Q: An arginine on the surface of an AcrR family transcriptional regulator from Actinomycetes faces a cluster of glutamates on a 64-residue minibinder. These are the two chains.

Target: MGRRAGRRRQDVLEGAARVIAERGAEATRFADVAEASGVPISTLQYYFGNREDLLVAAFRHSAATDLAVVRQGLRGTPWERLLHIAHHVAGEEGGGWRVWVESWRWALRDAEWRGEFLRDYAAWRALLAEVIGEGIADGSFGADGDPDRLASQALALLDGLGMPLALADPALKDPDVLADALRRLLSAR

Starting binder: MEEEKRRRRKQAEIKFLEELIAMYEDIIEEFPDEGDDPDIAALLEQQREIIPAFQSMIAEIKAE

Computed backbone of the complex, before any changes:
């Protein structure tokens, strides 16, 4: 019972994320999610109550999944770990970034979700600060700054690639340009 | 040919940074006026600090 409900819930949230990526959060309806997930509308209404709660649950699921996938793949030198993060960001076909952008816009309006969103953002910044701090300590990076400030700037570069890809122009997706910018920021060898 | 590739990569990096600056300027303008919310205030401060850092990177590229 609980195992079946957990798998069904995960399938629903993954379906919701796909619909959000395709249509945006404002245009996403229970019927669209039901079709994408293979779950009846009445079941969605029963478990989530309203569309807004379903959307937030999808945002939460997507955010947690994305960070976990990146962390599982981190290996090697500090620069290699940064490149892994950059390639993960650049390898998203725009779908993951579109969900992230929608959750960001939702955070501007919804104070409760805003708190969760900022904690996820802080977790990304902390991961980058750890990698950057190690690279400064072992001489891989020549940058003189505070690792926390450099991590904020690195995170902004990562957001910059994903945001234009999700919103405007997938032709701007270029992991080499992102790598050039990160190398400049960190004075990486 | 290699000089032109290098020039194109520099131009692409500049364009990337310029679009990023414009995006953050738009985001800062779109934030709600939450004068007493310390989480919003901290986020806006971070966003504002990013813009001059990227402008400095653009200046570096142009000076190369």
């Amino acid at each position: 019972m609980g195992r079946r409900a957990g798998r069904r819930r995960q399938d629903v949230l993954e379906g919701a994320a796909r619909v959000i990526a395709e249509r945006g959060a404002e245009a996403t309806r229970f019927a669209d999610v039901a079709e994408a997930s293979g779950v009846p509308i009445s079941t969605l209404q029963y478990y989530f109550g309203n569309r807004e709660d379903l959307l937030v649950a999808a945002f939460r699921h997507s955010a947690a999944t994305d960070l976990a996938v990146v962390r599982q793949g981190l290996r090697g030198t500090p620069w290699e770990r940064l490149l892994h993060i950059a390639h993960h960001v650049a390898g998203e076909e725009g779908g993951g970034w579109r969900v992230w952008v929608e959750s960001w816009r939702w955070a501007l309006r919804d104070a409760e979700w805003r708190g969760e969103f900022l904690r996820d953002y802080a977790a990304w910044r902390a991961l980058l600060a750890e990698v950057i701090g190690e690279g400064i300590a072992d001489g891989s990076f020549g940058a003189d700054g505070d690792p926390d400030r450099l991590a904020s700037q690195a995170l902004a570069l990562l957001d910059g690639l994903g945001m234009p890809l999700a919103l405007a122009d997938p032709a701007l997706k270029d992991p080499d340009v992102l790598a050039d910018a990160l190398r400049r920021l960190l004075s990486a060898r | 040919m290699e000089e032109e590739k290098r020039r194109r990569r520099k131009q692409a990096e500049i364009k990337f940074l310029e679009e990023l600056i414009a995006m953050y300027e738009d985001i800062i303008e779109e934030f709600p006026d939450e004068g007493d919310d310390p989480d919003i205030a901290a986020l806006l401060e971070q966003q504002r600090e990013i813009i001059p850092a990227f402008q400095s990177m653009i200046a570096e590229i142009k000076a190369e």

How do they fit together?

A: All structures and outcomes here are computed, with each change's effect inferred from predictions rather than measured. Residues numbered above 100 belong to the target, and the rest to the binder.

That arginine is Arg184, which forms salt bridges with Glu13, Glu60 and Glu64. Nearby, Phe16, Leu20 and Phe54 from the binder's two helices cover a nonpolar patch around Leu157. Further along, Ile27 and Leu43 rest against Trp104. Each mutant is compared with the baseline, the best design so far.

Q: Do Ile40Pro and Met57Val, both in the second helix, favour binding or disfavour it?

A: They are predicted to disfavour it strongly, so the baseline stays. Ile40 lies against Arg114, and Met57 against Ala181 and Arg184, but the mutant has no reliable bound arrangement. Proline lacks the backbone NH that helices use for hydrogen bonding, and valine has less reach than methionine. Either could be responsible.

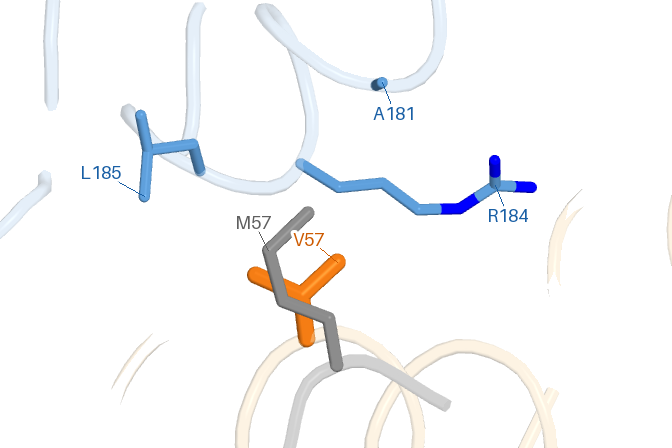
Met57Val beside Ala181, Arg184 and Leu185, with the old side chain gray, the new one orange and target residues blue. The close-ups each come from a single predicted structure, whose polar contacts are dashed; the discussion ignores those that don't recur across predictions.

Q: Do Glu34Ser and Ala53Gln tighten or loosen the modelled complex?

A: Neither; it is about the same, and the swaps are dropped. Loop position 34 has no lasting contact with the target in either form. In the second helix, Gln53 keeps alanine's contact with Gln153 and also reaches Leu185, while Tyr24 loses its hydrogen bond to Asp159. Gain and loss may cancel.

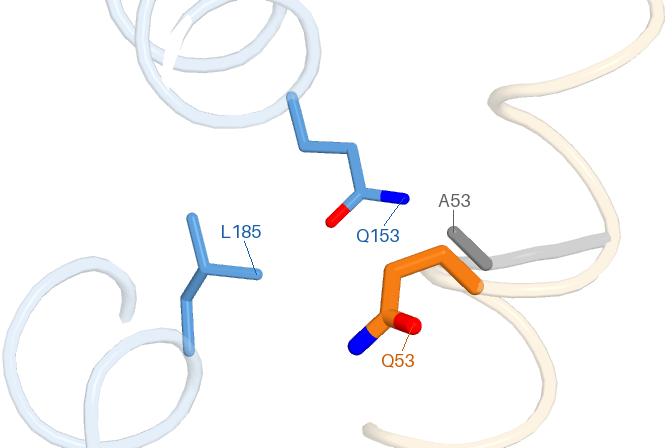
Ala53Gln with the target's Gln153 and Leu185.

Q: Would you expect Glu13Ala with Met57Ile to destabilise the complex?

A: Yes, it is likely destabilised, so neither is kept. In the first helix, Glu13 rests on Asp180 and Ala181 and pairs with Arg184, whereas alanine only grazes Val177. Ile57 touches Arg184 and Leu185 but leaves Ala181, and the Tyr24 bond to Asp159 goes. Removing the like-charge pairing with Asp180 apparently does not make up for these losses.

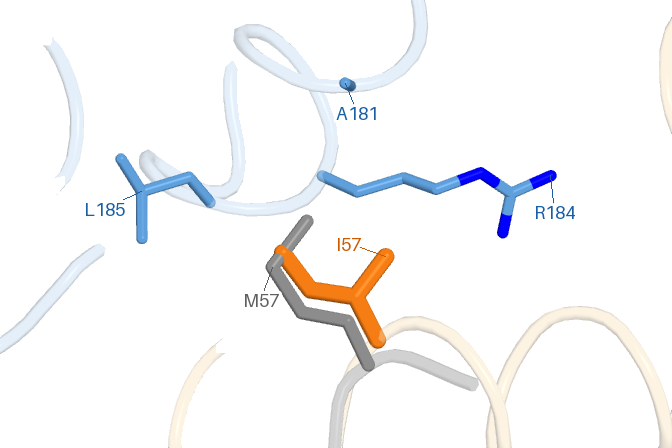
Met57Ile near Ala181, Arg184 and Leu185.

Q: Does Glu13Tyr with Pro32Tyr leave binding unchanged?

A: No, predicted binding falls sharply, and the baseline stands. No dependable placement of the binder emerges. Tyrosine puts a bulky neutral ring where Glu13 pairs with Arg184. Pro32 has no stable target contact, but its rigidity may shape the loop between the helices, so the blame cannot be assigned.

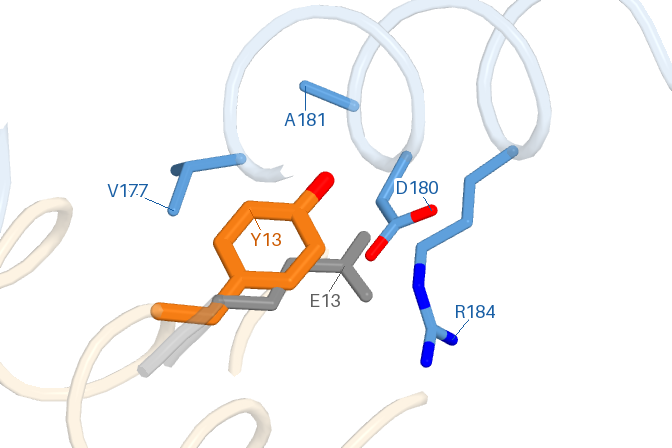
Glu13Tyr among Val177, Asp180, Ala181 and Arg184.

Q: Are Glu13Ser and Phe54Met likely to make the binder stickier?

A: No, likely less sticky, and both are discarded. Ser13 brushes Val177 and Asp180 without reaching Arg184. Met54 fails to hold the ring's place on Ala156 and Leu157. Elsewhere, Tyr24 gains a hydrogen bond to the Ala156 backbone and Ile50 takes over from Ala53 on Gln153, but Arg9 loses its salt bridge to Asp180. Giving up both charge pairing and nonpolar cover plausibly explains the decline.

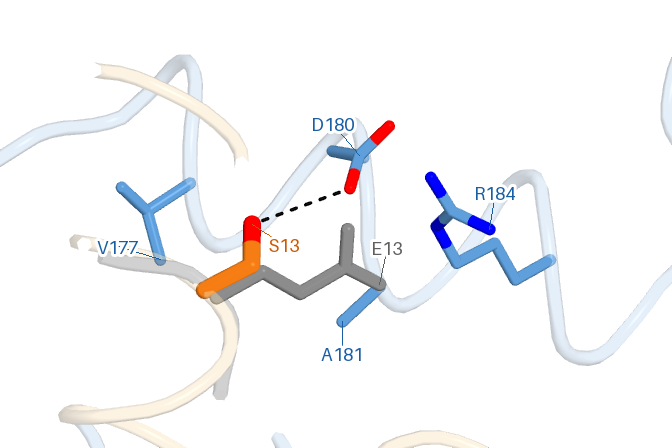
Glu13Ser with Val177, Asp180, Ala181 and Arg184.

Q: Do Leu20Ile and Glu49Asp favour binding or disfavour it?

A: The prediction favours them, and this mutant becomes the baseline. In the first helix, Ile20 covers Leu157 and Gly160 as leucine does. In the second, the shorter Asp49 gives up the salt bridge to Arg149, while Phe54 gains contact with Gln153. The helices may settle more snugly, but the contacts don't clearly explain the gain or credit either swap.

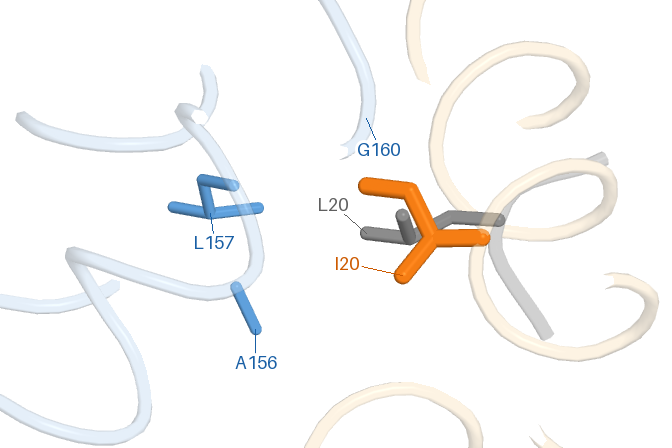
Leu20Ile next to Ala156, Leu157 and Gly160.

Q: Does Ile50Gln tighten or loosen the modelled complex?

A: It loosens it, so isoleucine stays. Ile50, in the second helix, sits against Gln153 and Ala156. Glutamine keeps Gln153 and hydrogen-bonds to the Ser152 backbone, but leaves Ala156. A long, flexible polar side chain may fit poorly here, even with a bond to offer.

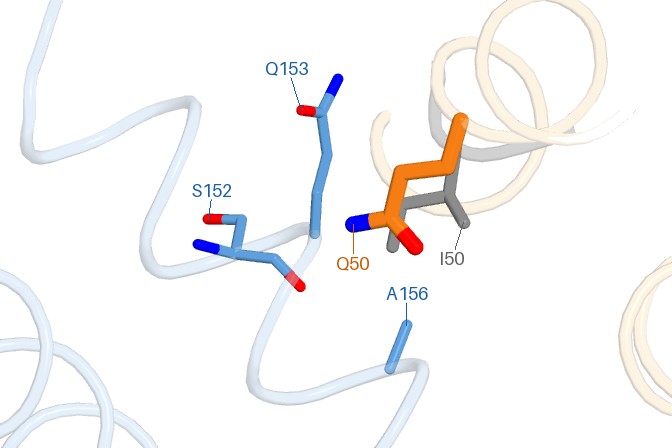
Ile50Gln facing Ser152, Gln153 and Ala156.

Q: Would you expect Glu45Ala to destabilise the complex?

A: No, stability likely stays about the same, and the baseline is retained. Neither residue at this second-helix position consistently touches the target, and both suit a helix, so little seems to be at stake.

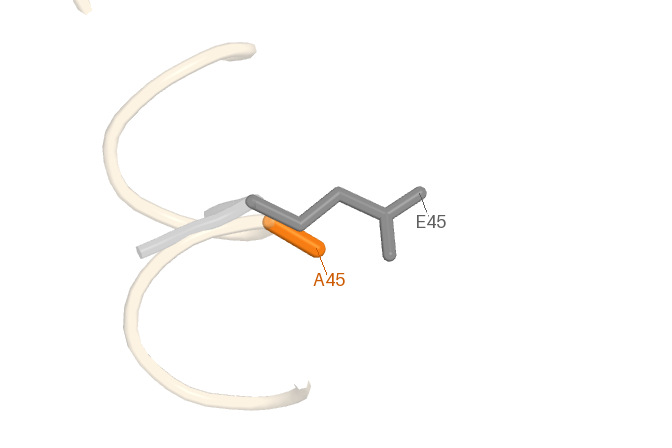
Glu45Ala, with no target residue close enough to be drawn.

Q: Do Ala12Val, Leu17Arg and Glu64Ile together leave binding unchanged?

A: No, predicted binding drops steeply, and none is kept. In the first helix, Val12 presses on Val177, which alanine only skims. Arg17 replaces a light touch on Leu157 with a positive charge near Arg184, and Ile64, at the chain's end, cannot form that arginine's salt bridge. Glu13 also slips off Asp180 and Ala181, and Phe16 off Leu178.

Ile20 gains Ala156, and hydrogen bonds appear from Tyr24 to Tyr121 and from Gln46 to Arg125. The less favourable charges around Arg184 probably outweigh these gains, though no swap is tested alone.

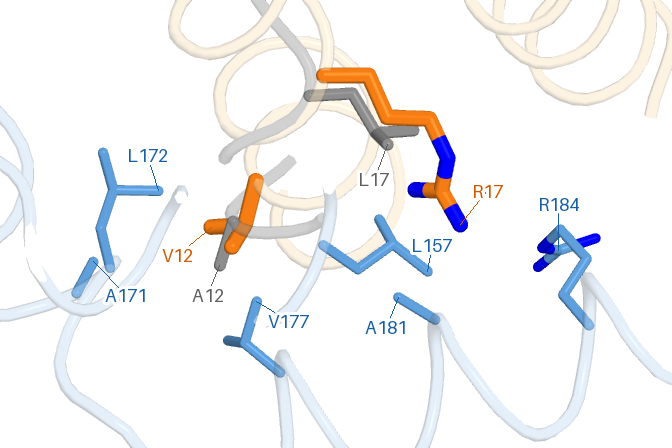
Ala12Val and Leu17Arg with Leu157, Leu172, Val177 and Arg184.

Q: Are Ala12Glu and Glu60Phe likely to make the binder stickier?

A: No, likely less sticky, so the baseline holds. Ala12 lightly touches Leu172 and Val177, whereas glutamate brings a negative charge close to Asp174. Phe60, late in the second helix, loses the Arg184 salt bridge and finds no replacement. Glu13 no longer crowds Asp180, but Met57 leaves Ala181. Both swaps plausibly worsen the charge match.

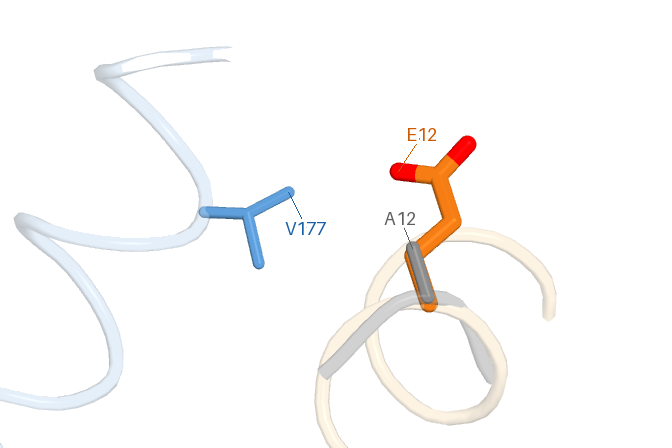
Ala12Glu beside the target's Val177.

Q: Does Ile50Thr favour binding or disfavour it?

A: It is predicted to favour it, and threonine joins the baseline. Thr50 only grazes Gln153 and Ala156, where isoleucine packs firmly, and Gln46 gains a hydrogen bond to Arg125. Threonine keeps isoleucine's branching near the backbone but is smaller, which may let its neighbours settle. Since glutamine does worse here, compactness seems a better explanation than polarity.

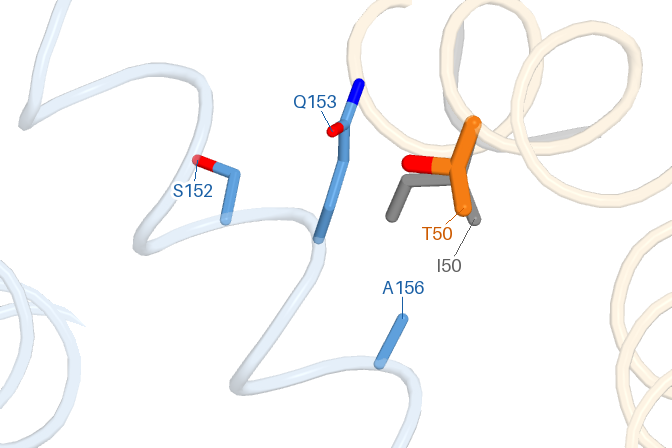
Ile50Thr with Ser152, Gln153 and Ala156.

Q: Does Phe16Leu tighten or loosen the modelled complex?

A: Neither, to any clear degree, and phenylalanine stays. From the first helix, its ring touches Leu157, Gly160, Leu161, Val177, Leu178 and Ala181, while leucine retains only Gly160. The contacts don't explain why so large a loss matters so little, though leucine does keep the position nonpolar.

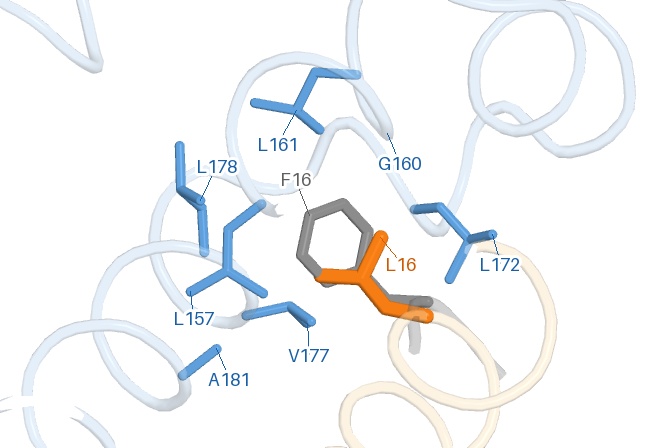
Phe16Leu among Leu157, Gly160, Leu161, Val177, Leu178 and Ala181.

Q: Would you expect Met23Tyr, Gln47Met and Ile61Ala to destabilise the complex?

A: No, it is likely stabilised, and all three enter the baseline. In the first helix, Tyr23 keeps methionine's contact with Met163 and extends to Pro164. In the second, Met47 lies against Trp104, which glutamine hardly reaches, while Ala61 gives up most of isoleucine's contact with Arg184. Phe16 also loses Ala181, and Leu43 loses Tyr121.

Aromatic rings pack well against proline, as methionine does against tryptophan. That may drive the gain, but the swaps' shares are unknown.

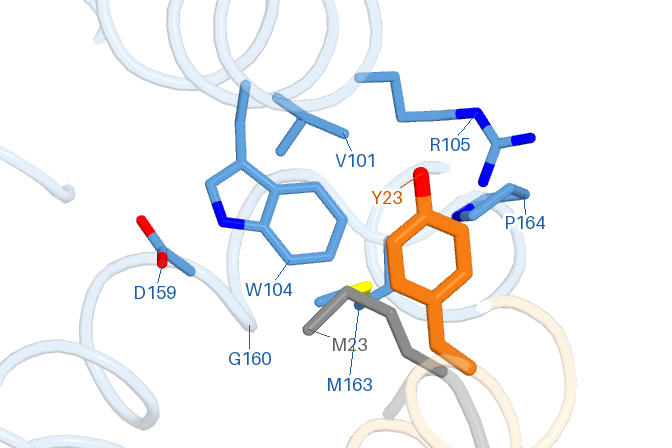
Met23Tyr near Trp104, Gly160, Met163 and Pro164.

Q: Does Glu19Ser leave binding unchanged?

A: Yes, predicted binding is about the same, and glutamate remains. Both side chains rest on Leu165 from the first helix. That nonpolar neighbour offers no charge to pair with, which may be why the acid is dispensable.

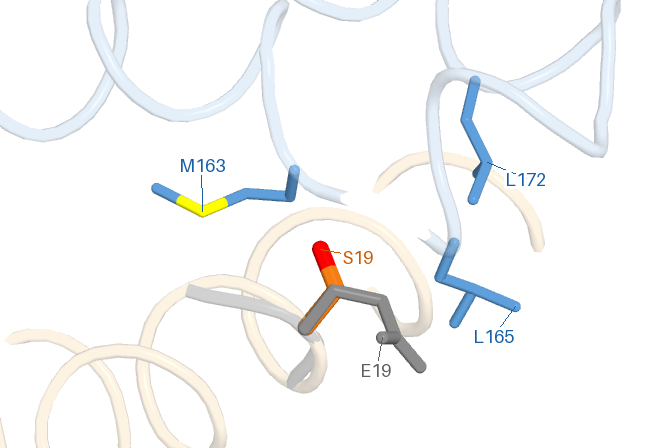
Glu19Ser alongside Met163, Leu165 and Leu172.

Q: Is Met57Gln likely to make the binder stickier?

A: No, likely less sticky, so methionine stays. Met57 spans Ala181, Arg184 and Leu185. Glutamine keeps Arg184 and hydrogen-bonds to the Ala181 backbone, but loses Leu185, and Glu19 comes away from Leu165. The lengths are similar, so the spot appears to prefer a nonpolar tip. Since mutants carrying valine or isoleucine here also decline, an unbranched shape may matter too.

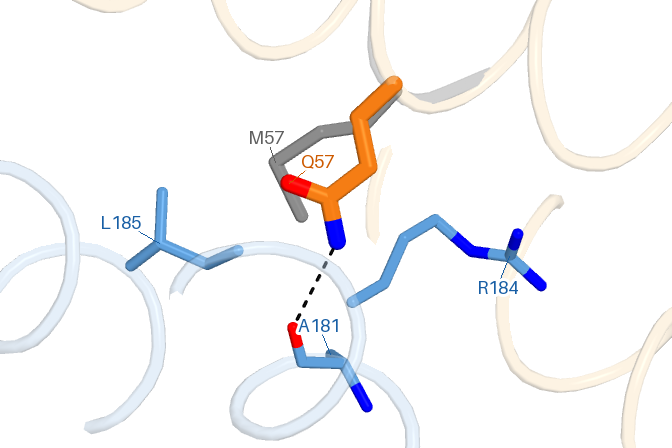
Met57Gln against Ala181, Arg184 and Leu185.

Q: Which design comes out best overall?

A: The one carrying Leu20Ile, Met23Tyr, Gln47Met, Glu49Asp, Ile50Thr and Ile61Ala. It is predicted to bind far better than the start, with a confidently modelled interface.

Final binder: MEEEKRRRRKQAEIKFLEEIIAYYEDIIEEFPDEGDDPDIAALLEQMRDTIPAFQSMIAEAKAE

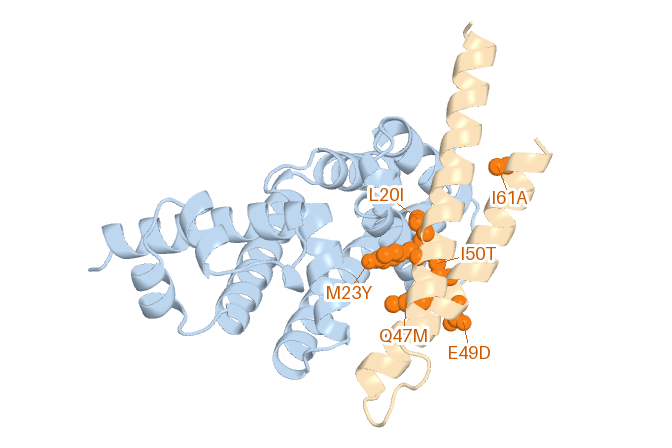
The whole final complex, with the target pale blue, the binder pale orange and side chains that differ from the start as orange spheres.

Q: What does this target want from a binder?

A: The predictions favour a broad nonpolar face bordered by matching charges. Phe16, Ile20 and Phe54 cover the Leu157 patch, although leucine is tolerated at 16. Tyr23 lies on Met163 and Pro164, while Ile27, Leu43 and Met47 meet Trp104. The clearest single-swap preferences are compact threonine at 50 and long, nonpolar methionine at 57.

Around that face, the final model pairs Glu13 and Glu64 with Arg184, Arg9 with Asp176 and Asp180, Glu30 with Arg105, and Asp37 with Arg114. Positions 19 and 45 appear forgiving.

The predictions argue against glutamine at 50 or 57, despite the hydrogen bonds it makes. From combined swaps, and so with less certainty, they also discourage stripping the glutamates around Arg184, placing a positive charge at 17 or a negative one at 12, and putting proline at 40.